The surface that the nanobody covers is a stretch of β-strands, together with loops and a short helix near the target's N-terminus. The target is a secretion system C-terminal sorting domain-containing protein from Ignavibacteriota, possibly just one domain of it. Every structure here, and every gain, loss or tie, is calculated rather than measured.

Target: MPSIDGNYSFELLAGTKNGKVVCFSGGVDTVTTGFTFKEIVPDEFQLFQNYPNPFNPTTSIQFTVGSWQNIILKIYDVLGNEVATLVKEEKPVGNYEVKFNAAKLSSGIYFYQLRAGNYVETKKMLLLK

Starting nanobody: QVQLVESGGGLVQAGGSLTLSCVASGRTSSIDEMGWFRQAPGKEREFVAAISWSGGSTNYADSVKGRFTISRDDAKNTVYLQMNSLKPEETAVYYCAARRSSDLPYGVFYIYYWGQGTQVTVSS

In silico complex, binder last:
Amino acid sequence: MPSIDGNYSFELLAGTKNGKVVCFSGGVDTVTTGFTFKEIVPDEFQLFQNYPNPFNPTTSIQFTVGSWQNIILKIYDVLGNEVATLVKEEKPVGNYEVKFNAAKLSSGIYFYQLRAGNYVETKKMLLLK
Amino acid sequence: QVQLVESGGGLVQAGGSLTLSCVASGRTSSIDEMGWFRQAPGKEREFVAAISWSGGSTNYADSVKGRFTISRDDAKNTVYLQMNSLKPEETAVYYCAARRSSDLPYGVFYIYYWGQGTQVTVSS
């Protein structure tokens, strides 16, 4: 039985006005998430809520970079211990996503923080294994 | 850095055809997918079509299935969108998009790139 469209998936997260994400991946029509890219060329820094949340064990963390800047994205546990550094390098203006795999972490609340110069934003995520 | 340059837009009568192309240049070695979005005046940008780099699998918006075909030429880092049986409501700026990936200890990092767009105008 031949496959009509090849069956491989590619997910491209693109911003919409209402927070919906249009997925490149095959078979997914419109995906409503808690985050979105709103601009082709962003003019500000933004950290979005991870999706899915709660998650098990993978989640996507999206952010935008409004000016060329050193970007630091880290994960902390509830005690404030750093458990991971996801990004630490200079990034040009653009749209970014980390698909985070927490398979080696325990269930619980974690925080993710984006730092870019004077911009600092922290959000909470819930791992439910 | 990846640069994307679209071409092939223009004016066409309803029922006509156009082929768009998008050339990727720069740090293209880890591009894992490319595709097309479009934005009509006063509307939100919408997905049109995408093609994966590793398997060539395709995905299309329901509104264009059967009429549009996405394809690629790996040697030229180019993706094509063949648009047949065009309708006036498909008048829009068409944007090429690409996704690069890199592995992380805890997952995968994606970077999204956009072209500047090419205008397609379908007259009735």

Residues are numbered sequentially along each chain, not by an antibody scheme. All mutations are in the binder.

Design 1 mutates leucine 104 to isoleucine in CDR3. The starting nanobody has no reliable placement on the target, so Leu104 has no assignable contacts. The predicted effect is strongly positive, and this becomes the running best. Ile104 rests against target Leu86. Its β-branched side chain may fit there better or steady the loop, though that contact alone hardly explains so large a gain.

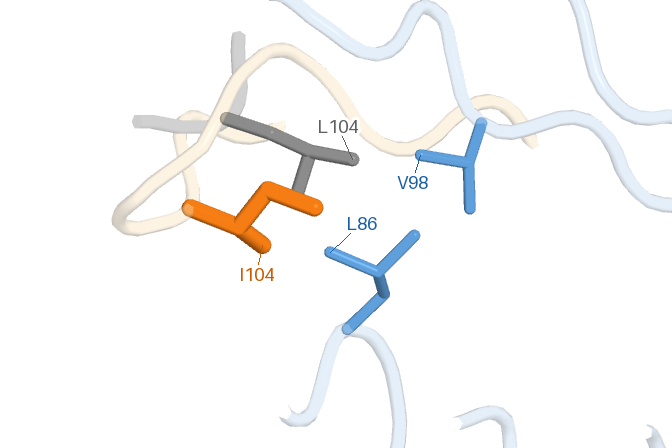
Leucine 104 to isoleucine near target Leu86 and Val98, with the old side chain gray, the new one orange and target residues blue. These views use one predicted model apiece and draw its polar contacts as dashes; a bond that most other predictions lack is treated as absent in the text.

Design 2 combines tyrosine 106 to valine, tyrosine 110 to glutamine and tyrosine 112 to histidine, all in CDR3. Tyr106 lies on target Ala84, Leu86 and Phe100, and Tyr110 on target Glu97 and Lys99. Tyr112 touches target Gly34, Phe35, Phe37, Asn95 and Glu97, hydrogen bonding to Gly34 and Glu97. Each also pairs its backbone with the target's. The design ranks far worse and has no dependable pose. Lost aromatic packing is a plausible cause, but no single mutation can be blamed.

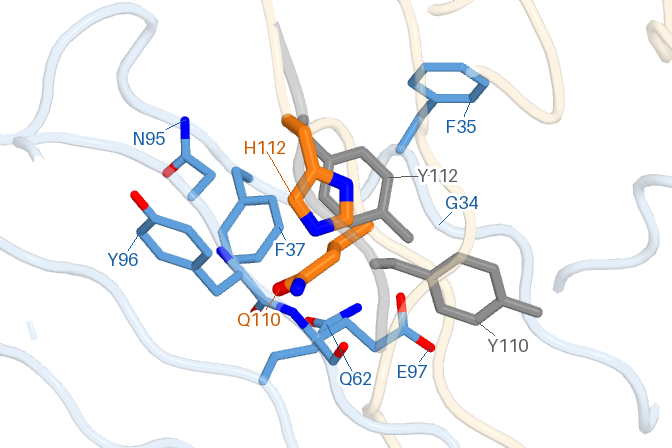
Tyrosine 112 to histidine and tyrosine 110 to glutamine, overlaid on the earlier pose near target Phe35, Phe37 and Glu97.

Design 3 changes valine 108 to threonine, phenylalanine 109 to lysine and tyrosine 112 to leucine. Val108 pairs its backbone with target Lys99, Phe109 sits among target Phe63, Val87, Lys91, Tyr96 and Val98, and Tyr112 is placed as before. By the model, this variant is much less likely to bind. No clear complex forms. A charge in that largely hydrophobic patch could be costly, as could losing the tyrosine.

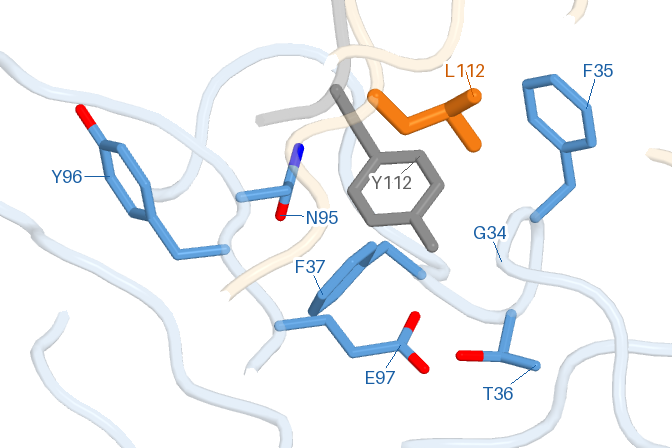
Tyrosine 112 to leucine, overlaid on the earlier pose near target Phe35, Phe37 and Asn95.

Design 4 mutates phenylalanine 109 to tryptophan, in the same patch around target Phe63 and Tyr96. The predicted effect is strongly negative. The binder no longer settles into position, perhaps because the indole is too bulky for the site.

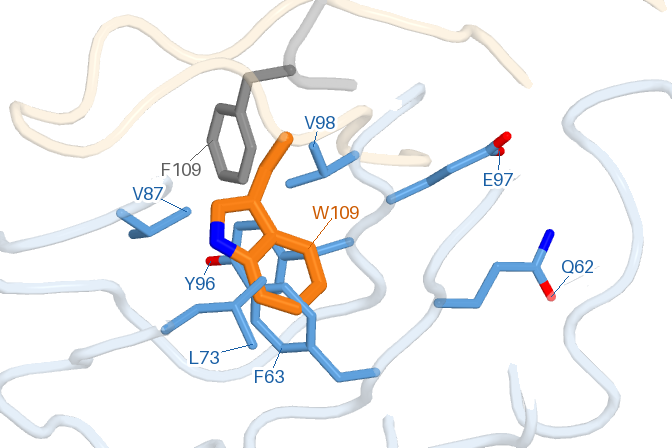
Phenylalanine 109 to tryptophan, overlaid on the earlier pose near target Phe63, Val87 and Tyr96.

Design 5 takes phenylalanine 109 to leucine, again replacing the ring that spans that patch. It ranks better and becomes the running best, keeping Ile104. The pose shifts, Leu109 touches just target Phe63 and Tyr96, and binder Tyr106 now reaches target Leu105. A somewhat smaller hydrophobic side chain may let the whole loop seat more comfortably.

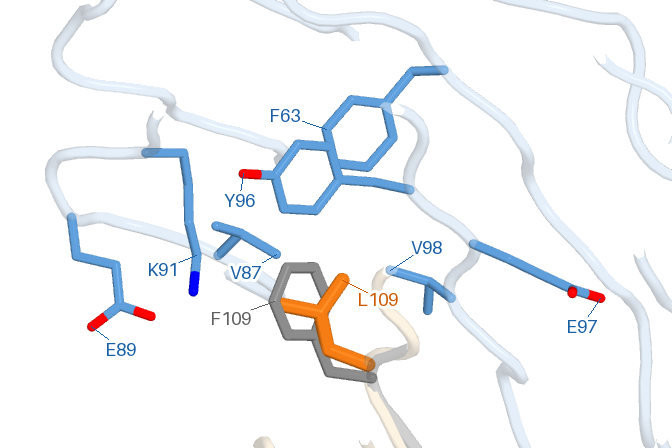
Phenylalanine 109 to leucine among target Phe63, Val87, Tyr96 and Val98.

Design 6 mutates tyrosine 106 to arginine. The tyrosine covers target Ala84, Leu86, Phe100 and Leu105, and its backbone bonds to target Asn101. The result ranks far worse, with no convincing pose. A flexible, charged side chain is probably a poor substitute for a ring on this nonpolar surface.

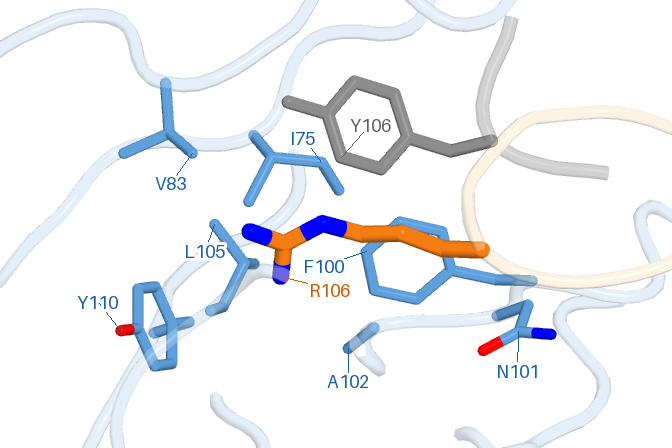
Tyrosine 106 to arginine, overlaid on the earlier pose near target Val83, Phe100 and Leu105.

Design 7 tries tyrosine 112 to leucine alone. In the running best, Tyr112 touches target Phe10, Phe37 and Asn95, pairs its backbone with Asn95 and hydrogen bonds to target Glu97. The model makes this design much less likely to bind. In a shifted pose, Leu112 keeps the backbone bond and meets target Leu13, while binder Phe47 leaves target Phe10. Leucine cannot replace the side-chain hydrogen bond, which may be what matters.

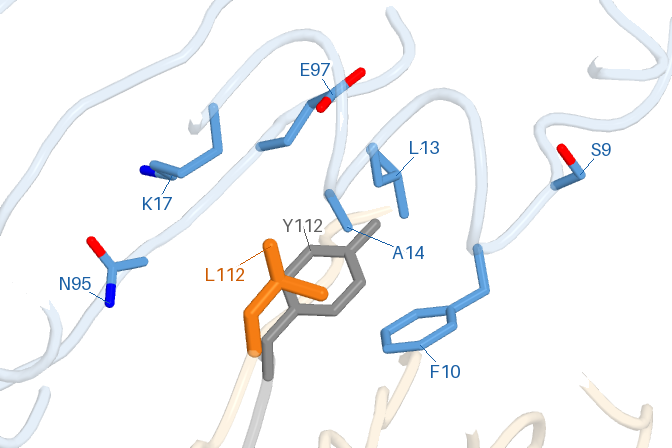
Tyrosine 112 to leucine near target Phe10, Leu13, Asn95 and Glu97.

Design 8 mutates glutamate 33 to asparagine in CDR1, where Glu33 leans on target Phe10. The predicted effect is neutral, and the running best stands. Asn33 makes no lasting contact, suggesting that the glutamate's packing contributes little.

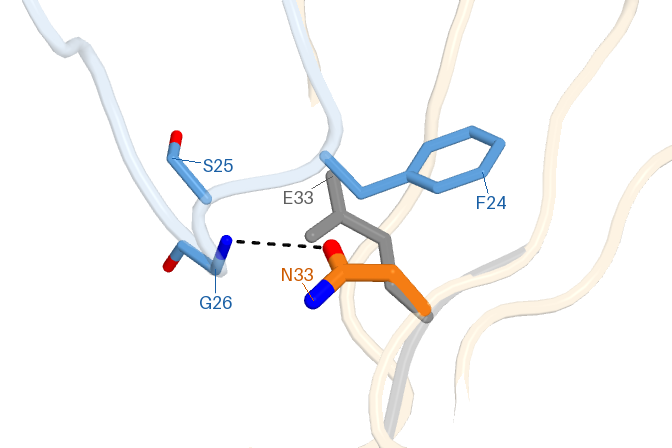
Glutamate 33 to asparagine, with the old binder overlaid on the new pose, near target Phe24, Ser25 and Gly26.

Design 9 combines tyrosine 106 to tryptophan, glycine 107 to leucine and tyrosine 112 to lysine. The tyrosines hold the contacts just described, and Gly107 only grazes target Lys99. The predicted effect is strongly negative, and the pose becomes uncertain. Added bulk or lost tyrosine contacts could each be responsible.

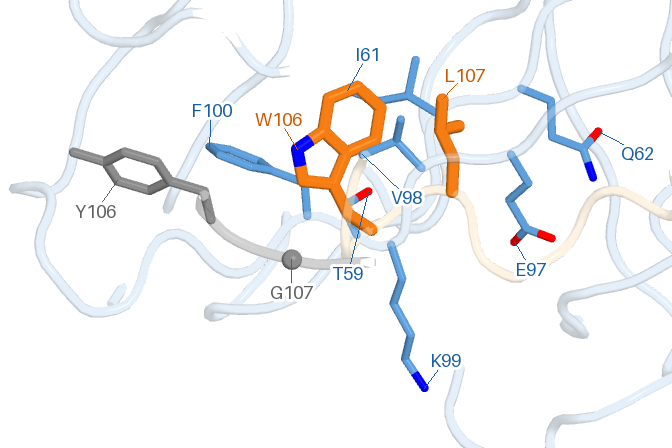
Tyrosine 106 to tryptophan and glycine 107 to leucine, overlaid on the earlier pose near target Val98, Lys99 and Phe100.

Design 10 mutates tyrosine 112 to glutamate, replacing the side chain that touches target Phe10 and Phe37 and bonds to target Glu97. It ranks about level with the running best and is not carried forward. The pose shifts. Glu112 keeps the backbone pairing, lies against target Phe35 and Phe37, and hydrogen bonds to target Thr36. Binder Glu33 gains bonds to target Thr33 and Gly34, while binder Phe47 loses target Phe10 and binder Tyr110 stops packing on target Glu97. The new polar contacts seem to offset the losses, so a ring is not essential here.

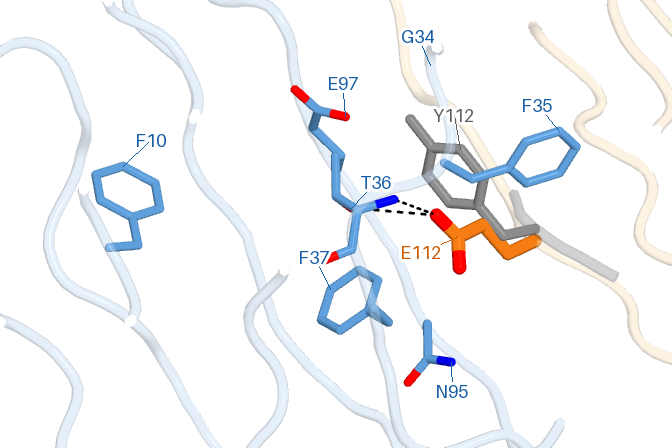
Tyrosine 112 to glutamate near target Phe35, Thr36, Phe37 and Asn95.

Design 11 changes alanine 98 to leucine, at a CDR3 position that only brushes target Phe10. By the model, binding is about as likely as before, so the alanine stays. Leu98 makes the same glancing contact, and its extra bulk apparently finds nothing to fill.

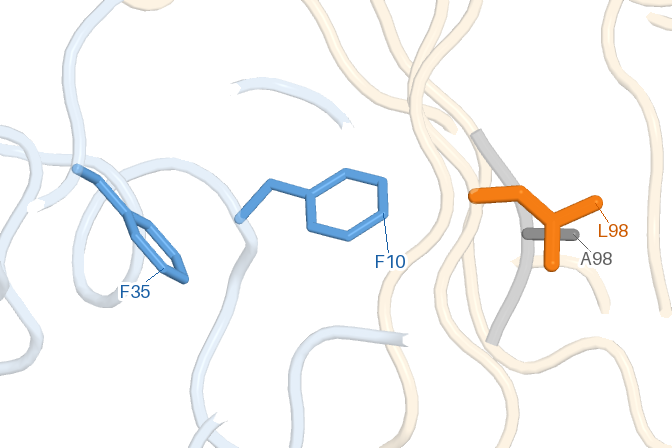
Alanine 98 to leucine near target Phe10 and Phe35.

Design 12 mutates tyrosine 112 to methionine, again at the position touching target Phe10, Phe37, Asn95 and Glu97. It ranks far worse, and the binder cannot be placed reliably. Like leucine, methionine lacks the hydrogen-bonding tip that tyrosine and glutamate share, so hydrophobicity alone appears insufficient.

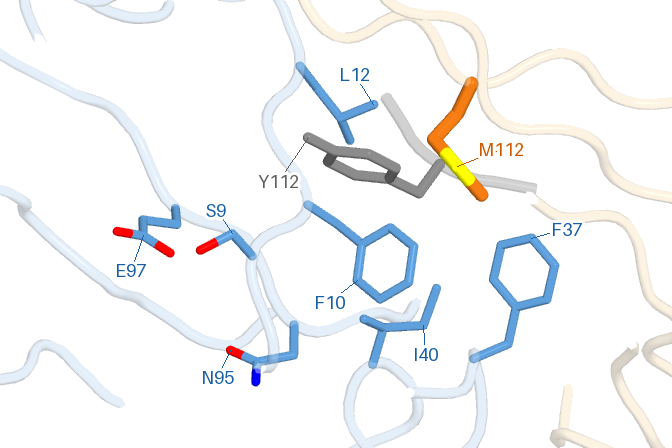
Tyrosine 112 to methionine near target Phe10, Phe37, Asn95 and Glu97.

Design 13 takes leucine 109 to valine. The leucine rests on target Phe63 and Tyr96. The predicted effect is negative. In a shifted pose, Val109 touches target Val98 instead, and binder Tyr106 loses target Leu105. Valine is probably too short for a site that prefers leucine to both larger and smaller side chains.

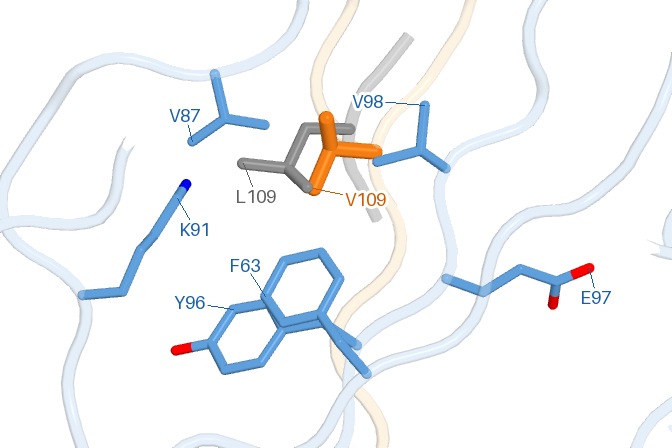
Leucine 109 to valine near target Phe63, Tyr96 and Val98.

Design 14 combines glycine 35 to glutamine in CDR1 with arginine 99 to tyrosine and tyrosine 112 to serine in CDR3. Gly35 skims target Phe10, Arg99 skims target Ser9 and Phe10, and Tyr112 sits as before. The model finds this variant much less likely to bind. The binder moves, with Gln35 just reaching target Val22, Tyr99 lying on target Val22 and Phe24, and Ser112 keeping only its backbone bond. Binder Arg45 and Phe47 lose target Ile40 and Phe10, respectively. The new packing seemingly fails to compensate, though the mutations cannot be judged separately.

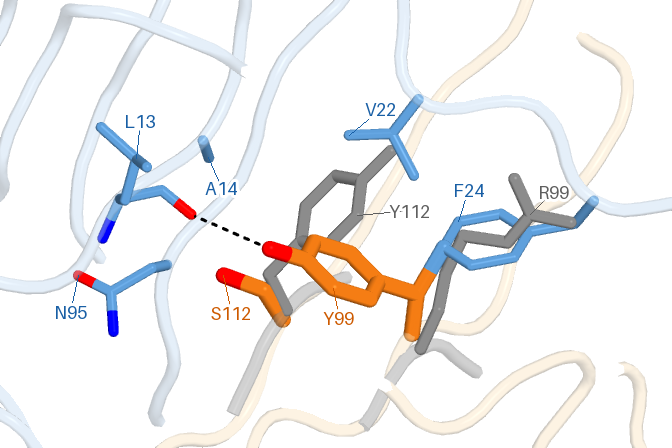
Tyrosine 112 to serine and arginine 99 to tyrosine, with the old binder overlaid on the new pose, near target Val22, Phe24 and Asn95.

Design 15 mutates tyrosine 106 to glycine, removing the ring from target Ala84, Leu86, Phe100 and Leu105. The ranking is far worse. Gly106 still bonds to the backbone of target Asn101, but the pose shifts, and binder Arg45 trades target Ile40 for a bond to the backbone of target Phe37. Together with the arginine result, this suggests that the ring's packing is needed on top of the backbone bond.

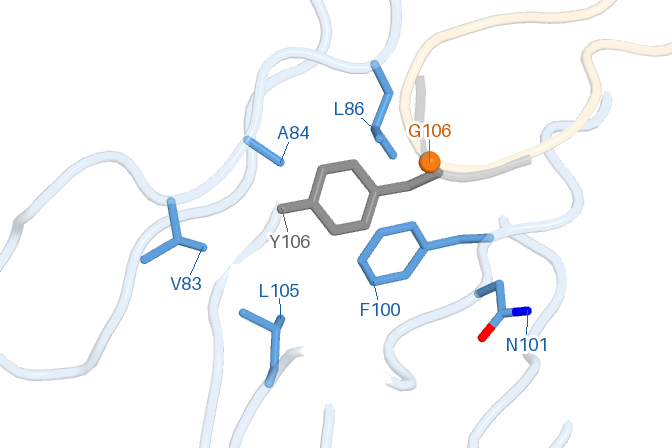
Tyrosine 106 to glycine near target Ala84, Leu86, Phe100 and Leu105.

Design 16 combines aspartate 103 to proline, valine 108 to threonine and isoleucine 111 to alanine, all in CDR3. Asp103 has no persistent contact, Val108 pairs its backbone with target Lys99, and Ile111 touches target Tyr96. By the model, this design is more likely to bind, and all three mutations join the running best. Pro103 remains free of steady contacts, Thr108 and Ala111 keep their predecessors' partners, and binder Phe47 leaves target Phe10 as the pose shifts. These contacts do not explain the gain. Proline may stiffen the loop and threonine suits a strand, but neither is tested alone.

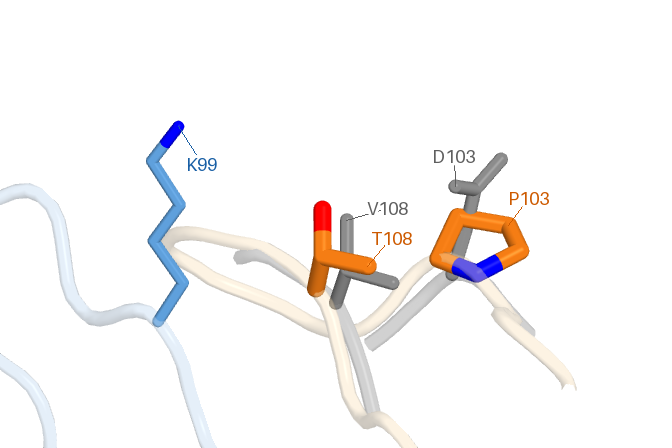
Valine 108 to threonine and aspartate 103 to proline, shown with target Lys99.

Design 17 mutates tyrosine 110 to valine. Tyr110 lies across target Glu97 and Lys99 and pairs its backbone with Glu97. The design ranks worse. Val110 keeps the same partners, but the pose shifts and brings binder Arg99 close to target Lys99. Repulsion between these positive charges, or thinner cover from the smaller side chain, may explain the drop.

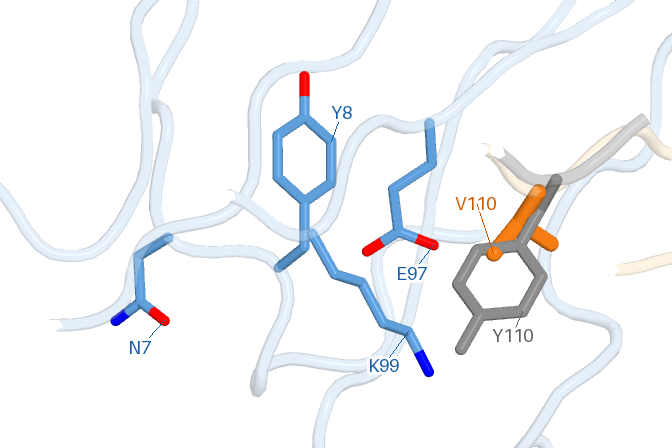
Tyrosine 110 to valine near target Glu97 and Lys99.

Design 18 combines glycine 107 to phenylalanine, leucine 109 to arginine and tyrosine 110 to phenylalanine. Gly107 grazes target Lys99, Leu109 now touches target Phe63, Val87 and Tyr96, and Tyr110 lies on target Glu97 and Lys99. The predicted effect is strongly negative, with no trustworthy pose. Arginine in the hydrophobic patch is one suspect, and bulk in place of glycine is another.

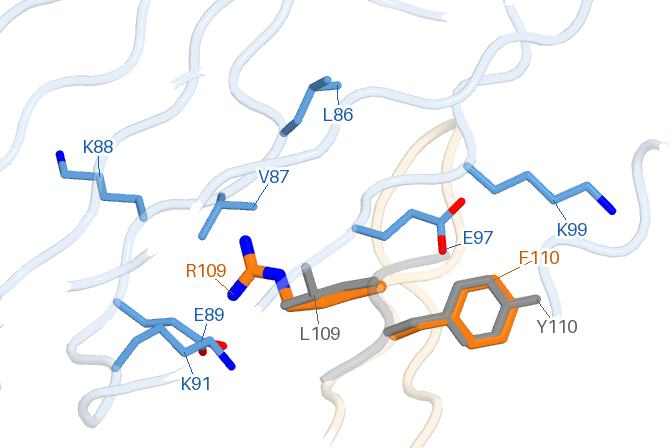
Tyrosine 110 to phenylalanine and leucine 109 to arginine, overlaid on the earlier pose near target Val87, Lys91, Glu97 and Lys99.

The overall best is design 16, carrying Pro103, Ile104, Thr108, Leu109 and Ala111. It ranks far better than the start, although its predicted interface is only moderately confident.

Final nanobody: QVQLVESGGGLVQAGGSLTLSCVASGRTSSIDEMGWFRQAPGKEREFVAAISWSGGSTNYADSVKGRFTISRDDAKNTVYLQMNSLKPEETAVYYCAARRSSPIPYGTLYAYYWGQGTQVTVSS

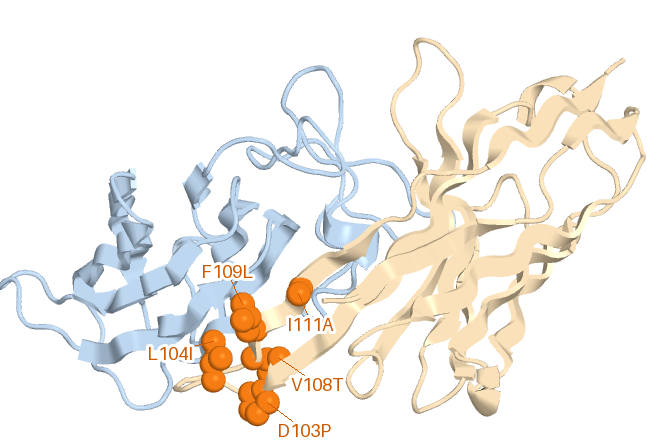
The whole final complex, with the target pale blue, the binder pale orange and side chains that differ from the start as orange spheres.

The predictions favor a CDR3 that runs alongside the target's strand, with the backbones of binder residues 106, 108, 110 and 112 bonding to target Asn101, Lys99, Glu97 and Asn95, respectively. On that frame they favor isoleucine at 104 against target Leu86 and Val98, tyrosine at 106 over the nonpolar patch around target Phe100, and a medium-sized leucine at 109 against target Phe63, Val87 and Tyr96. Tyrosine is preferred to valine at 110. Position 112 appears to need a side chain that can both pack and hydrogen bond, with tyrosine and glutamate doing about equally well. Target Phe10 and Ile40 give further packing to the binder's framework and nearby residues, while binder positions 33 and 98 tolerate the changes tried.

The model disfavors arginine or glycine at 106, tryptophan or valine at 109, and leucine or methionine at 112. A positive charge at 109 and bulk at 107 also look risky, though both appear only alongside other mutations.